# Nanobody variants against a winged helix-turn-helix regulator

The target is a winged helix-turn-helix transcriptional regulator from Pseudomonadota, possibly a single domain of it: MQKNAHRAVELLKCLSNEYRLMLICTLAGGELSVGELNQCMPFLSQSALSQHLAVLRDAGLVNTQRQSQSIVYYLSDSPGLELVEKLNQIYSDAAETE

The starting nanobody, numbered sequentially along its chain: QVKLEESGGGSVQTGGSLRLTCAASGRTRFIGAMGWFRQAPGKEREFVSGILSNSGNTGYADSVKGRFTISRDNAKNTVDLQMNSLKPEDTAIYYCAAGIRRGRGWSASTFSYWGQGTQVTVSS

Backbone model:
Amino acid sequence: MQKNAHRAVELLKCLSNEYRLMLICTLAGGELSVGELNQCMPFLSQSALSQHLAVLRDAGLVNTQRQSQSIVYYLSDSPGLELVEKLNQIYSDAAETE
Amino acid sequence: QVKLEESGGGSVQTGGSLRLTCAASGRTRFIGAMGWFRQAPGKEREFVSGILSNSGNTGYADSVKGRFTISRDNAKNTVDLQMNSLKPEDTAIYYCAAGIRRGRGWSASTFSYWGQGTQVTVSS
């Protein structure tokens, strides 16, 4: 664990943002273009959305693919996403018991 | 936790049809992909078909294209697999799988939740 503590902290820092968590949840259902992501999160400027996507991509949590004239984002096959799945389970469990 | 329950398996003759249903219950909010895998005796579990929540896009193994159709009812959290023109080589245990969409392939390793499986037997 000590050799990987830095990697774990960087992952946690990436996930410590409500908009980045929302982007991951939105992409859980498959790839989306930047325009489609902006429609899901219209309260973000395009600049802010692009910055959050860059942080996710630099952390290895999302990838891109060119499709014709557009770029789509999709969740990578990264074990870091298991943490997000667990977080969603924890909070959904609490909500259902209340 | 998410629980997956398969139904609709059974025995049919070659050329027959079966419809499998998978019902997801529990904390299903984070499920973005659902699908079917199958495992014949002595073989590895293989992808059959899948469907995505964002687009409704579907995937099929080459061996079932044109014969199987996957559909999803988001309101009921169910996924159906209509299997037509069944062949003896379709005989297997069929497993429902669900999870988030990771990557762009249909690898079993990316699915977090699995059903118990339902037997499909196709006789000559």
């Amino acid at each position: 664990m000590q050799k990987n503590a830095h990697r774990a902290v960087e992952l946690l820092k990436c996930l410590s943002n409500e908009y980045r968590l929302m982007l991951i949840c939105t992409l859980a259902g498959g790839e989306l273009s930047v325009g489609e992501l902006n429609q899901c999160m219209p309260f973000l400027s395009q600049s802010a959305l692009s910055q959050h996507l860059a942080v996710l991509r630099d952390a290895g949590l999302v990838n891109t693919q060119r499709q014709s004239q557009s770029i789509v984002y999709y969740l990578s096959d990264s074990p870091g996403l298991e943490l997000v799945e667990k977080l969603n389970q924890i909070y959904s469990d609490a909500a259902e018991t209340e | 936790q998410v629980k997956l329950e398969e139904s609709g398996g059974g025995s049919v003759q070659t050329g027959g049809s079966l419809r499998l249903t998978c019902a997801a219950s529990g904390r299903t909010r984070f499920i973005g992909a659902m699908g079917w895998f199958r495992q014949a005796p002595g073989k590895e579990r293989e992808f059959v078909s899948g469907i995505l929540s964002n687009s409704g896009n579907t995937g099929y193994a080459d061996s079932v294209k044109g014969r199987f159709t996957i559909s999803r009812d988001n309101a009921k959290n169910t996924v159906d697999l209509q299997m037509n023109s069944l062949k003896p080589e379709d005989t297997a245990i069929y497993y429902c799988a669900a999870g988030i969409r990771r990557g762009r392939g249909w690898s079993a390793s990316t699915f977090s939740y699995w059903g118990q499986g339902t037997q499909v037997t196709v006789s000559s």

All structures and outcomes here are computed by structure prediction rather than measured, so real binding may differ.

Variant 1. The mutation is R27T, in CDR1. In the starting design, our first parent, Arg27 lies against the target's Ser92 and forms salt bridges with Asp93 and Glu96. The modelled interface deteriorates, and the parent is kept. Thr27 touches only Ser92. A short, neutral side chain cannot pair with the acidic residues on this helix, which probably explains the loss.

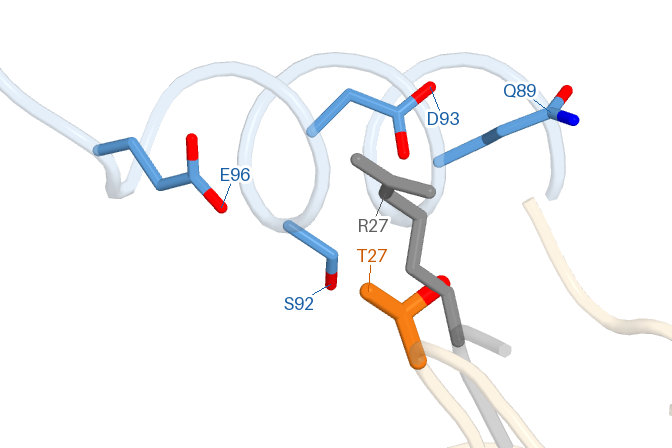
R27T beside target Ser92, Asp93 and Glu96, with the old side chain gray, the new one orange and the target's residues blue. Only one of the repeated predictions is pictured each time, with dashes for its possible hydrogen bonds; the text goes by what most predictions agree on, which may be fewer bonds.

Variant 2. G32R in CDR1 is paired with R104T in CDR3. Gly32 grazes the target's Ala28 and Gly29, while Arg104 makes a salt bridge with Glu31, hydrogen-bonds to Gln65 and rests on Tyr74. This variant comes out far behind in the prediction and is dropped. It has no reliable pose, so there are no new contacts to read. Arginine may not fit where glycine sat, and threonine may be too short to replace Arg104; either could be responsible.

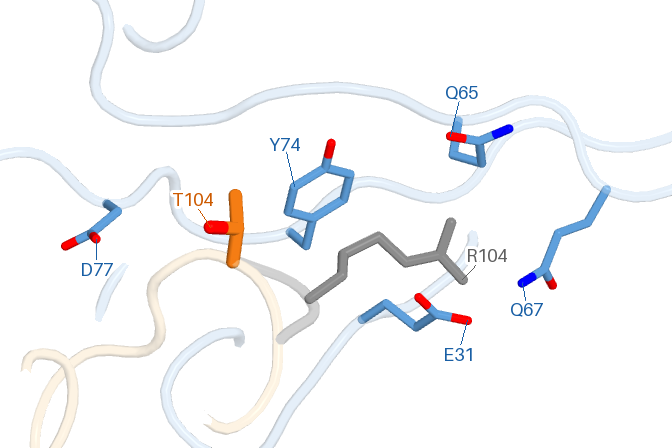
R104T laid onto the parent's pose, near target Glu31, Gln65 and Tyr74.

Variant 3. S55R in CDR2 comes with R104Y. Ser55 has no stable contact with the target, and Arg104 engages its Glu31, Gln65 and Tyr74. Predicted affinity rises, and this becomes the parent. Arg55 forms a salt bridge with the target's Glu36. Tyr104 gives up the salt bridge to Glu31 but packs against that residue, Gln65 and Tyr74, and hydrogen-bonds to Gln65 and Gln67. The binder's Arg27, meanwhile, no longer rests on Asp93. Both mutations plausibly help: one adds a charge pair, and the other lays a ring with a polar tip across the target's strands.

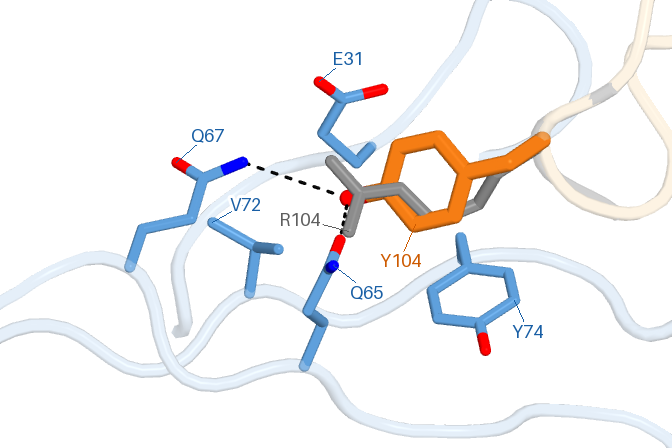
R104Y among target Glu31, Gln65, Gln67 and Tyr74.

Variant 4. The mutations are G32D and Y104F. Gly32 sits at the edge of contact with the target's Ala28 and Gly29; Tyr104 covers Glu31 and Tyr74 and hydrogen-bonds to Gln65 and Gln67. The modelled interface deteriorates severely, leaving the parent in place. No dependable pose emerges. Phenylalanine lacks tyrosine's hydrogen-bonding hydroxyl, but the pose has now disappeared with both a positive and a negative residue at 32, so a lack of room there is also a candidate.

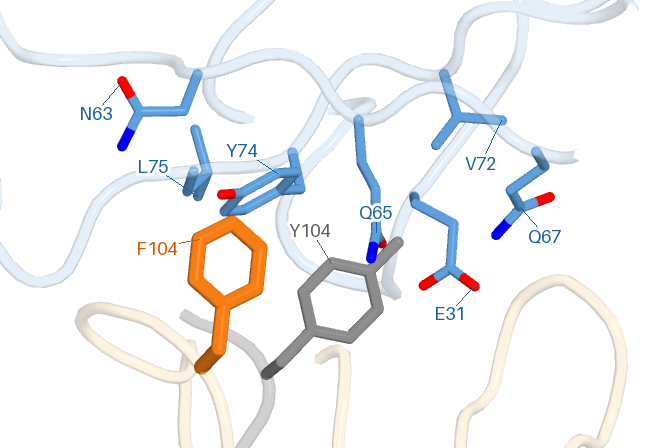
Y104F laid onto the parent's pose, with target Glu31, Gln65, Gln67 and Tyr74.

Variant 5. R27Y and F30T both alter CDR1. In this parent, Arg27 touches and hydrogen-bonds to the target's Ser92, and Phe30 rests on Cys25, Glu85 and Asn88. Predicted affinity is essentially unchanged, and neither mutation is adopted. Tyr27 still leans on Ser92, while Thr30 reaches only Asn88. The lost contacts may be worth little, or the two mutations may offset each other. Arg27 already lacks its original salt bridges here, so it may have less to lose than in variant 1.

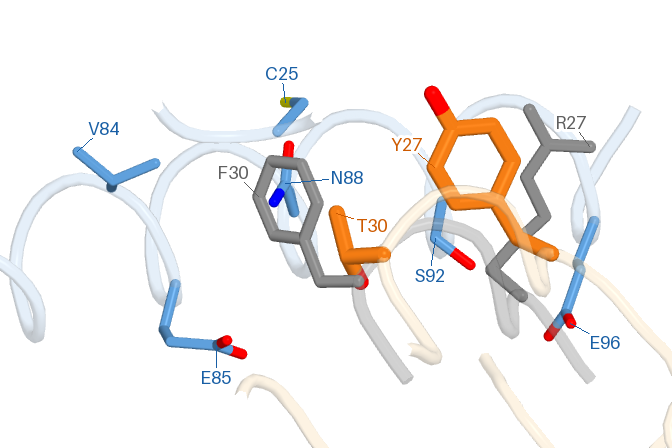
F30T and R27Y alongside target Cys25, Glu85, Asn88 and Ser92.

Variant 6. S53K in CDR2 is combined with G103L in CDR3. Ser53 only brushes the target's Gly29, whereas Gly103 shares a backbone hydrogen bond with Leu75. Predicted affinity falls steeply, and the parent stays. Lys53 gains a backbone bond to Gly29, but Leu103 loses the one to Leu75 and leans on Tyr74. The binder's Arg102 leaves Leu81 and pairs with Asp77, and its Ser112 loses a hydrogen bond to Glu85. These changes along CDR3 suggest that a side chain at 103 displaces the loop, though Lys53 cannot be cleared.

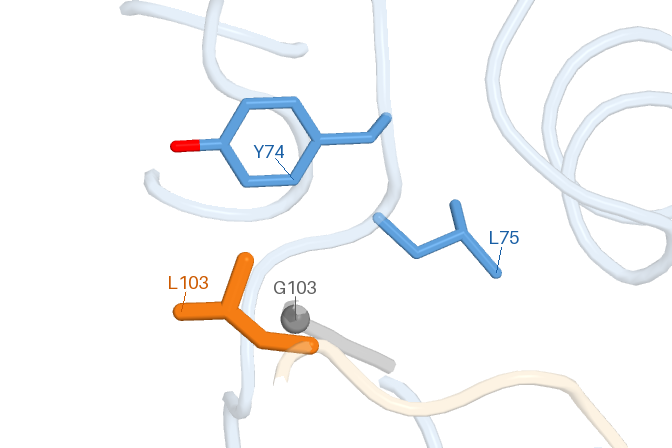
G103L next to target Tyr74 and Leu75.

Variant 7. S53R is made alone, replacing the serine that skims the target's Gly29. The variant comes out ahead in the prediction and takes over as parent. Arg53 hydrogen-bonds to the backbone of Cys25 and Thr26, packs against Gly29 and shares a backbone bond with it. Elsewhere, the binder's Phe30 picks up Ile24 and its Arg102 pairs with Asp77. The gain belongs to this one mutation, probably because the last turn of a helix exposes carbonyl oxygens that suit arginine's long, positive, hydrogen-donating side chain.

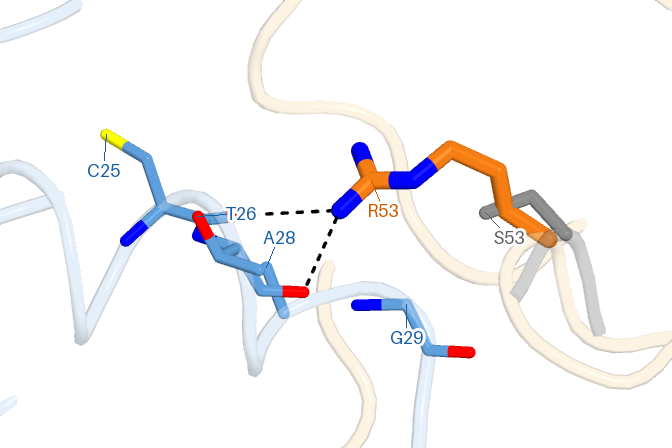
S53R with target Cys25, Thr26, Ala28 and Gly29.

Variant 8. R101M and T110N both lie in CDR3. Arg101 makes a backbone hydrogen bond with the target's Ala28 and touches Gly30; Thr110 is only just within reach of Asp77. The modelled interface improves, so both mutations are carried forward. Met101 keeps the arginine's contacts, and Asn110 has no lasting ones. The binder's Gln1 gains a backbone hydrogen bond to Asp93, while its Arg102 loses the Asp77 salt bridge. These contacts do not clearly explain the gain, although they suggest that position 101 can do its job without a charge.

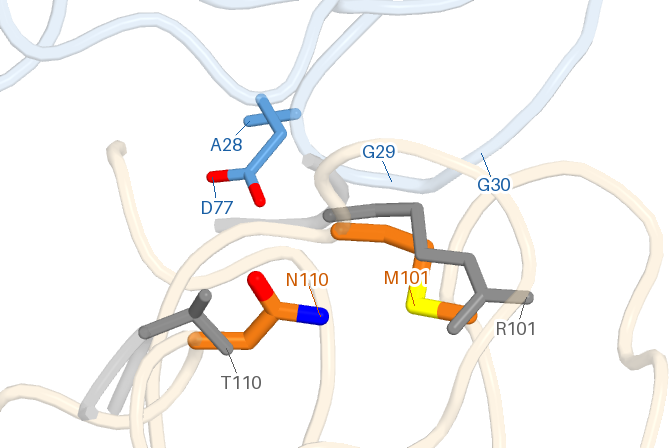
R101M and T110N, with target Ala28, Gly30 and Asp77.

Variant 9. A33V in CDR1 accompanies G105E in CDR3. Ala33 makes marginal contact with the target's Ala28, and Gly105 has no consistent partner. Predicted affinity rises, making this the new parent. Val33 is just as marginal, Glu105 finds no stable contact, and the binder loses both Gln1's bond to Asp93 and Met101's contact with Gly30. Nothing in the contacts accounts for the result. The mutations might steady the binder's own loops, but that is conjecture.

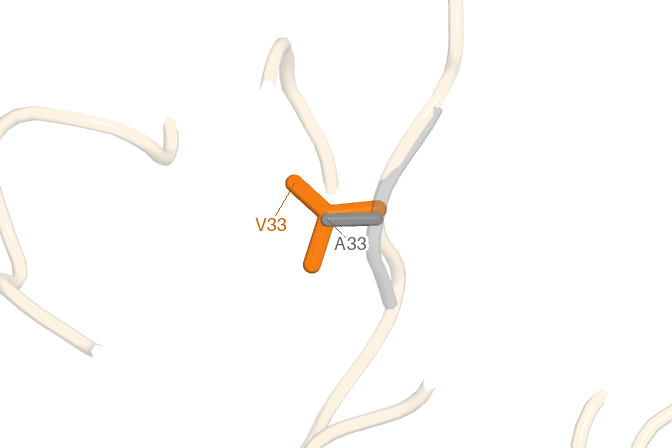
A33V, with no target residue close enough to be drawn.

Variant 10. G103V and Y104G change neighbouring CDR3 residues. Gly103 holds the backbone bond to the target's Leu75, and Tyr104 packs on Glu31, Gln65 and Tyr74, hydrogen-bonding to the first two. The prediction puts this variant far behind, and it is discarded. Val103 touches Asp77 without the Leu75 bond, and Gly104 has no steady contact. The binder also loses Arg55's packing on Glu31, Arg102's on Asp77 and Tyr113's hydrogen bond to Gln89. Losing the backbone link and the ring together probably undoes CDR3's hold on the strands.

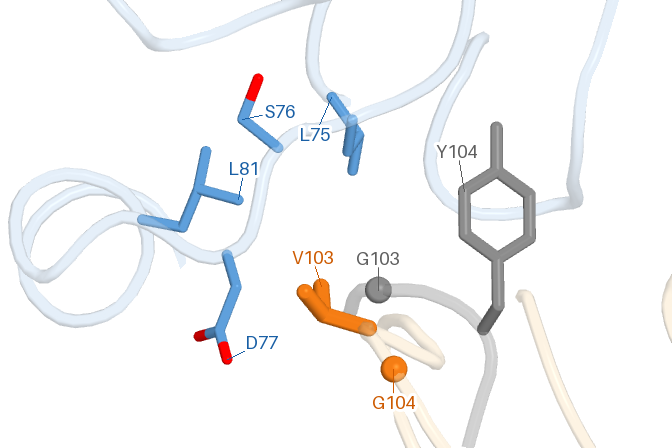
Y104G and G103V near target Leu75, Ser76 and Asp77, with the old binder laid onto the new pose.

Variant 11. The only mutation is N54D, in CDR2. Asn54 hydrogen-bonds to the backbone of the target's Thr26 and Gly30, shares a backbone bond with Gly29, and packs on Gly29 and Leu32. Predicted affinity falls sharply, so Asn54 stays. The model no longer settles on a trustworthy pose. Aspartate has almost the same shape as asparagine, but its side chain cannot donate hydrogen bonds. It probably presents a negative charge to backbone carbonyls that need a donor.

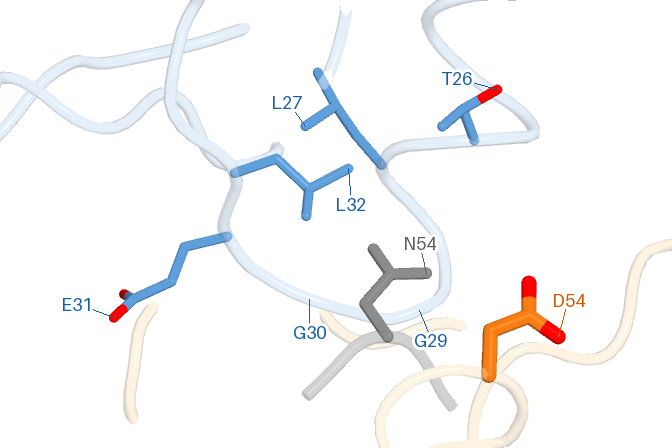
N54D near target Thr26, Gly29, Gly30 and Leu32.

Variant 12. N54L and R55K sit side by side in CDR2. Asn54 bonds to the target's backbone at Thr26, Gly29 and Gly30; Arg55 now forms salt bridges with Glu31 and Glu36 and a hydrogen bond with Gln67. The modelled interface deteriorates greatly, and the parent is retained. Leu54 scarcely reaches Thr26, and Lys55 keeps the Glu36 salt bridge and rests on Leu32. The binder's Arg53 loses its hydrogen bonds too, and new packing by its Leu52 on Gly29 and Met101 on Gly30 does not compensate. Asn54 may therefore help position its neighbours, though the lysine could share the blame.

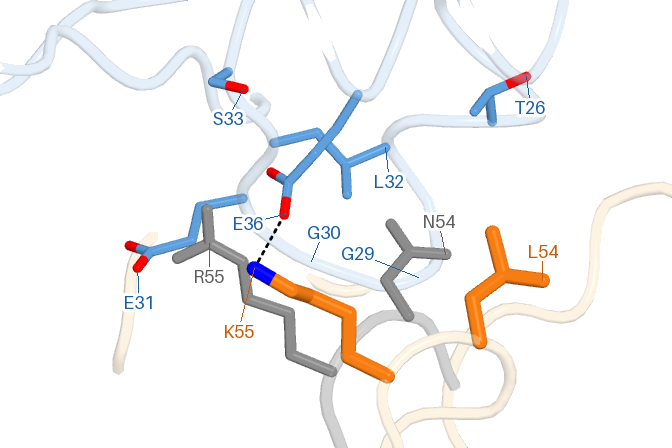
R55K and N54L beside target Thr26, Gly29, Glu31, Leu32 and Glu36.

Variant 13. R27K is tried with N54E. Arg27 lies against the target's Ser92 and Glu96, and Asn54 bonds to the backbone at Thr26, Gly29 and Gly30. This variant comes out behind in the prediction and is set aside. Lys27 touches only Ser92. Glu54 keeps the Gly29 bond and the packing on Gly29 and Leu32, but not the bonds to Thr26 and Gly30; the binder's Arg55 adds one to the backbone of Glu31. Again the side chain at 54 lacks a donor, a likely cost. Glutamate's extra length may let its charge turn away, which could explain why the pose survives here and not with aspartate.

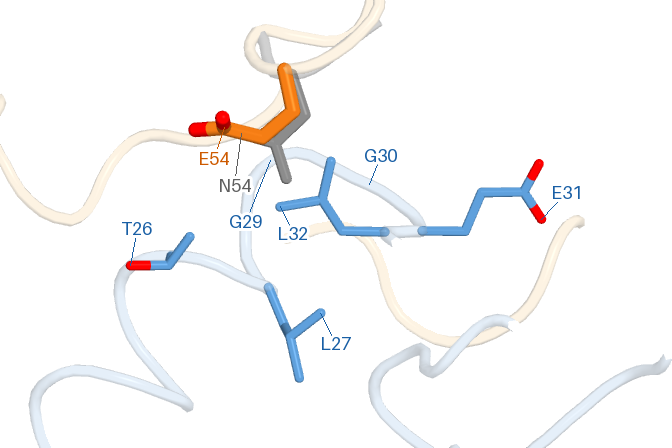
N54E with target Thr26, Gly29, Gly30 and Leu32.

Variant 14. R55H is paired with M101Y. Arg55 reaches the target's Glu31, Glu36 and Gln67, while Met101 makes just its backbone bond to Ala28. There is a large fall in predicted affinity, and the parent stands. His55 manages only a hydrogen bond to Glu36. Tyr101 keeps the Ala28 bond, packs on Gly30 and Glu31 and hydrogen-bonds to Glu31. The binder's Arg102 regains its Asp77 salt bridge, but Arg27 leaves Glu96 and Phe30 leaves Ala28 and Glu85. Short, mostly neutral histidine seems a poor substitute between two glutamates, and the bulky tyrosine may also shift the binder.

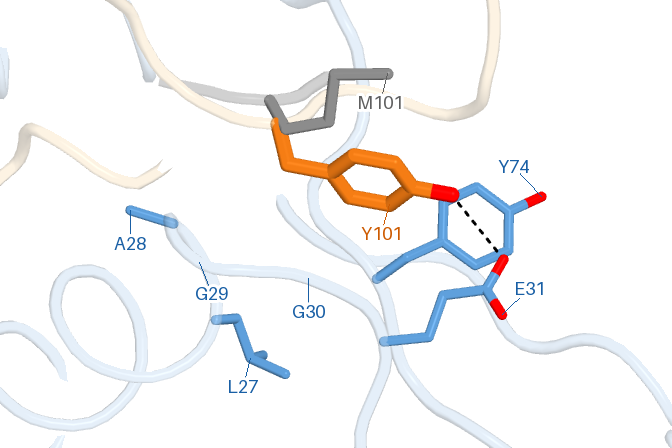
M101Y near target Ala28, Gly30 and Glu31.

Variant 15. The mutations are M101S and S112L, both in CDR3. Met101 bonds through its backbone to the target's Ala28, and Ser112 hydrogen-bonds to Glu85. The modelled interface deteriorates, so neither is kept. Ser101 preserves the backbone bond, Leu112 merely rests against Glu85, and the binder's Arg102 pairs with Asp77. Swapping a hydroxyl for a greasy group beside a carboxylate is the more visible cost, although methionine may contribute in ways the contacts do not show.

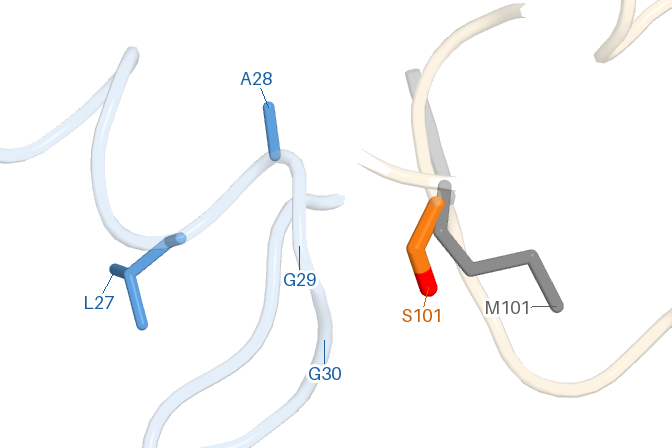
M101S next to target Leu27, Ala28, Gly29 and Gly30.

Variant 16. T28I and G32L both change CDR1. The binder's Thr28 has no regular contact with the target, and Gly32 lightly touches the target's Ala28 and Gly29. The variant lands far behind in the prediction and is not carried forward. It cannot be placed on the target with confidence. Positive, negative and now hydrophobic residues at 32 have all coincided with a lost pose. Each had a companion mutation, but the simplest inference is that this spot needs glycine's small size or backbone flexibility.

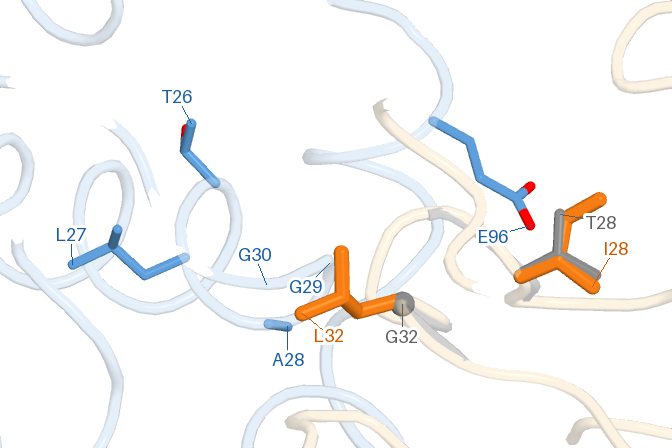
G32L and T28I laid onto the parent's pose, with target Ala28, Gly29 and Glu96.

Variant 17. R55T comes with M101R, which restores the starting residue at 101. Arg55 pairs with the target's Glu31 and Glu36 and bonds to Gln67; Met101 has its backbone link to Ala28. Predicted affinity falls, and the parent is unchanged. Thr55 only grazes Glu31 and Leu32. Arg101 keeps the Ala28 bond, touches Gly30 and forms a salt bridge with Glu31. The binder's Tyr104 trades its hydrogen bonds to Glu31 and Gln65 for one to Gln67, Arg102 pairs with Asp77, and Arg27 leaves Glu96. The new charge pairs apparently fail to replace what Arg55 provides.

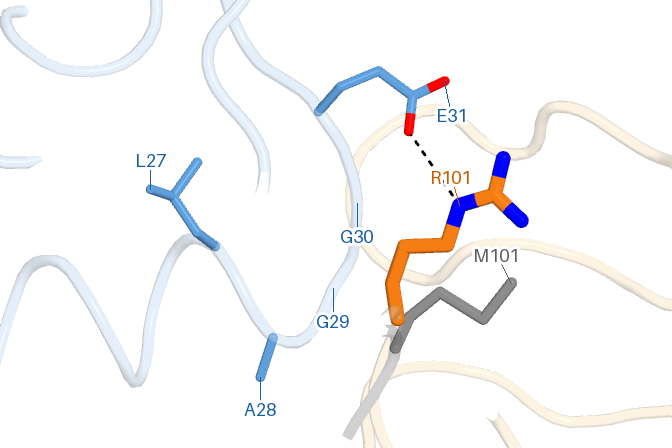
M101R with target Ala28, Gly30 and Glu31.

Variant 18. R27Y is combined with G103F. Arg27 rests on the target's Ser92 and Glu96, and Gly103 makes the backbone bond to Leu75. The modelled interface deteriorates drastically, and the variant is rejected. No convincing pose is found. Tyr27 was part of the neutral variant 5, albeit in an earlier parent, so suspicion falls mainly on Phe103. As with leucine and valine, its side chain may keep the loop from lying against the target's strand.

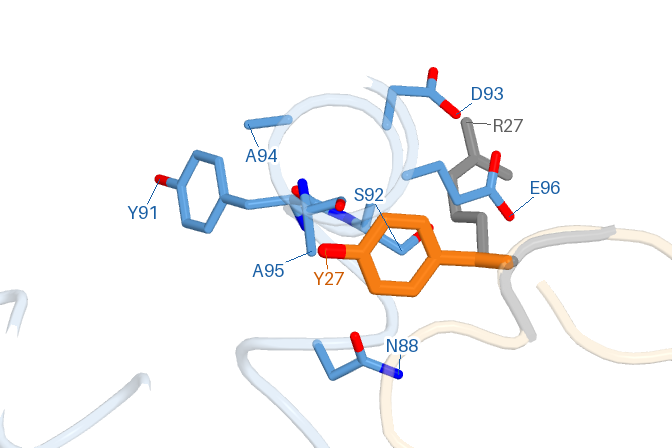
R27Y laid onto the parent's pose, near target Ser92, Asp93 and Glu96.

Variant 19. F30I is made alone. Phe30 packs against the target's Ile24, Cys25, Ala28, Val84, Glu85 and Asn88. The variant comes out about level in the prediction, and the parent is kept. Ile30 touches only Cys25 and Asn88, and the binder's Tyr113 loses its hydrogen bond to Gln89. Together with variant 5, this suggests that the aromatic ring contributes less than its broad footprint implies.

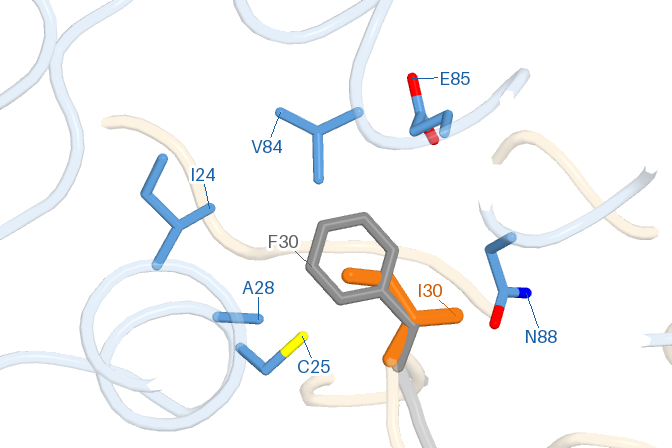
F30I among target Ile24, Cys25, Ala28, Val84, Glu85 and Asn88.

The best design overall is variant 9, which carries A33V, S53R, S55R, R101M, R104Y, G105E and T110N. It has a confidently modelled interface and comes out far ahead of the starting nanobody in the prediction.

Its sequence is: QVKLEESGGGSVQTGGSLRLTCAASGRTRFIGVMGWFRQAPGKEREFVSGILRNRGNTGYADSVKGRFTISRDNAKNTVDLQMNSLKPEDTAIYYCAAGIMRGYEWSASNFSYWGQGTQVTVSS

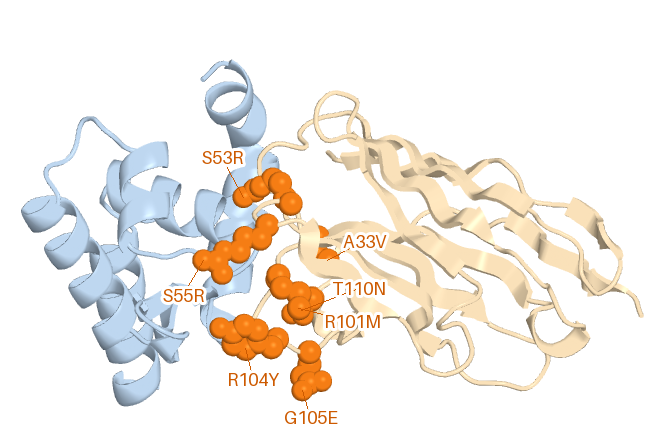
The final complex, with the target pale blue, the binder pale orange and the side chains that differ from the start shown as orange spheres.

What does this target want from a binder? The predictions favor hydrogen-bond donors in CDR2, facing the helix end and loop from the target's Cys25 to Gly30. Arg53 and Asn54 have the clearest support, each from a single mutation. Beside them, a long, positive Arg55 reaches the target's Glu31 and Glu36. In CDR3, the predictions favor Gly103 for its backbone bond to the target's Leu75, Tyr104 for its ring and hydroxyl against Glu31, Gln65 and Tyr74, and a small polar residue at 112 facing Glu85, though these were only ever changed in pairs.

Around that core, the binder's Ile100 packs on the target's Ala28, Leu75, Leu81 and Glu85, and Arg102 lies by Asp77 and Leu81 and pairs with Glu85; neither was varied. Position 101 keeps its backbone bond to Ala28 with every side chain tried, with methionine in the best design. Arginine remains the preferred residue at 27, near the target's Ser92 and Glu96, while position 30 tolerates something smaller than phenylalanine. The predictions argue against any side chain at 32 or 103, acidic or hydrophobic replacements for Asn54, and shorter residues at 55.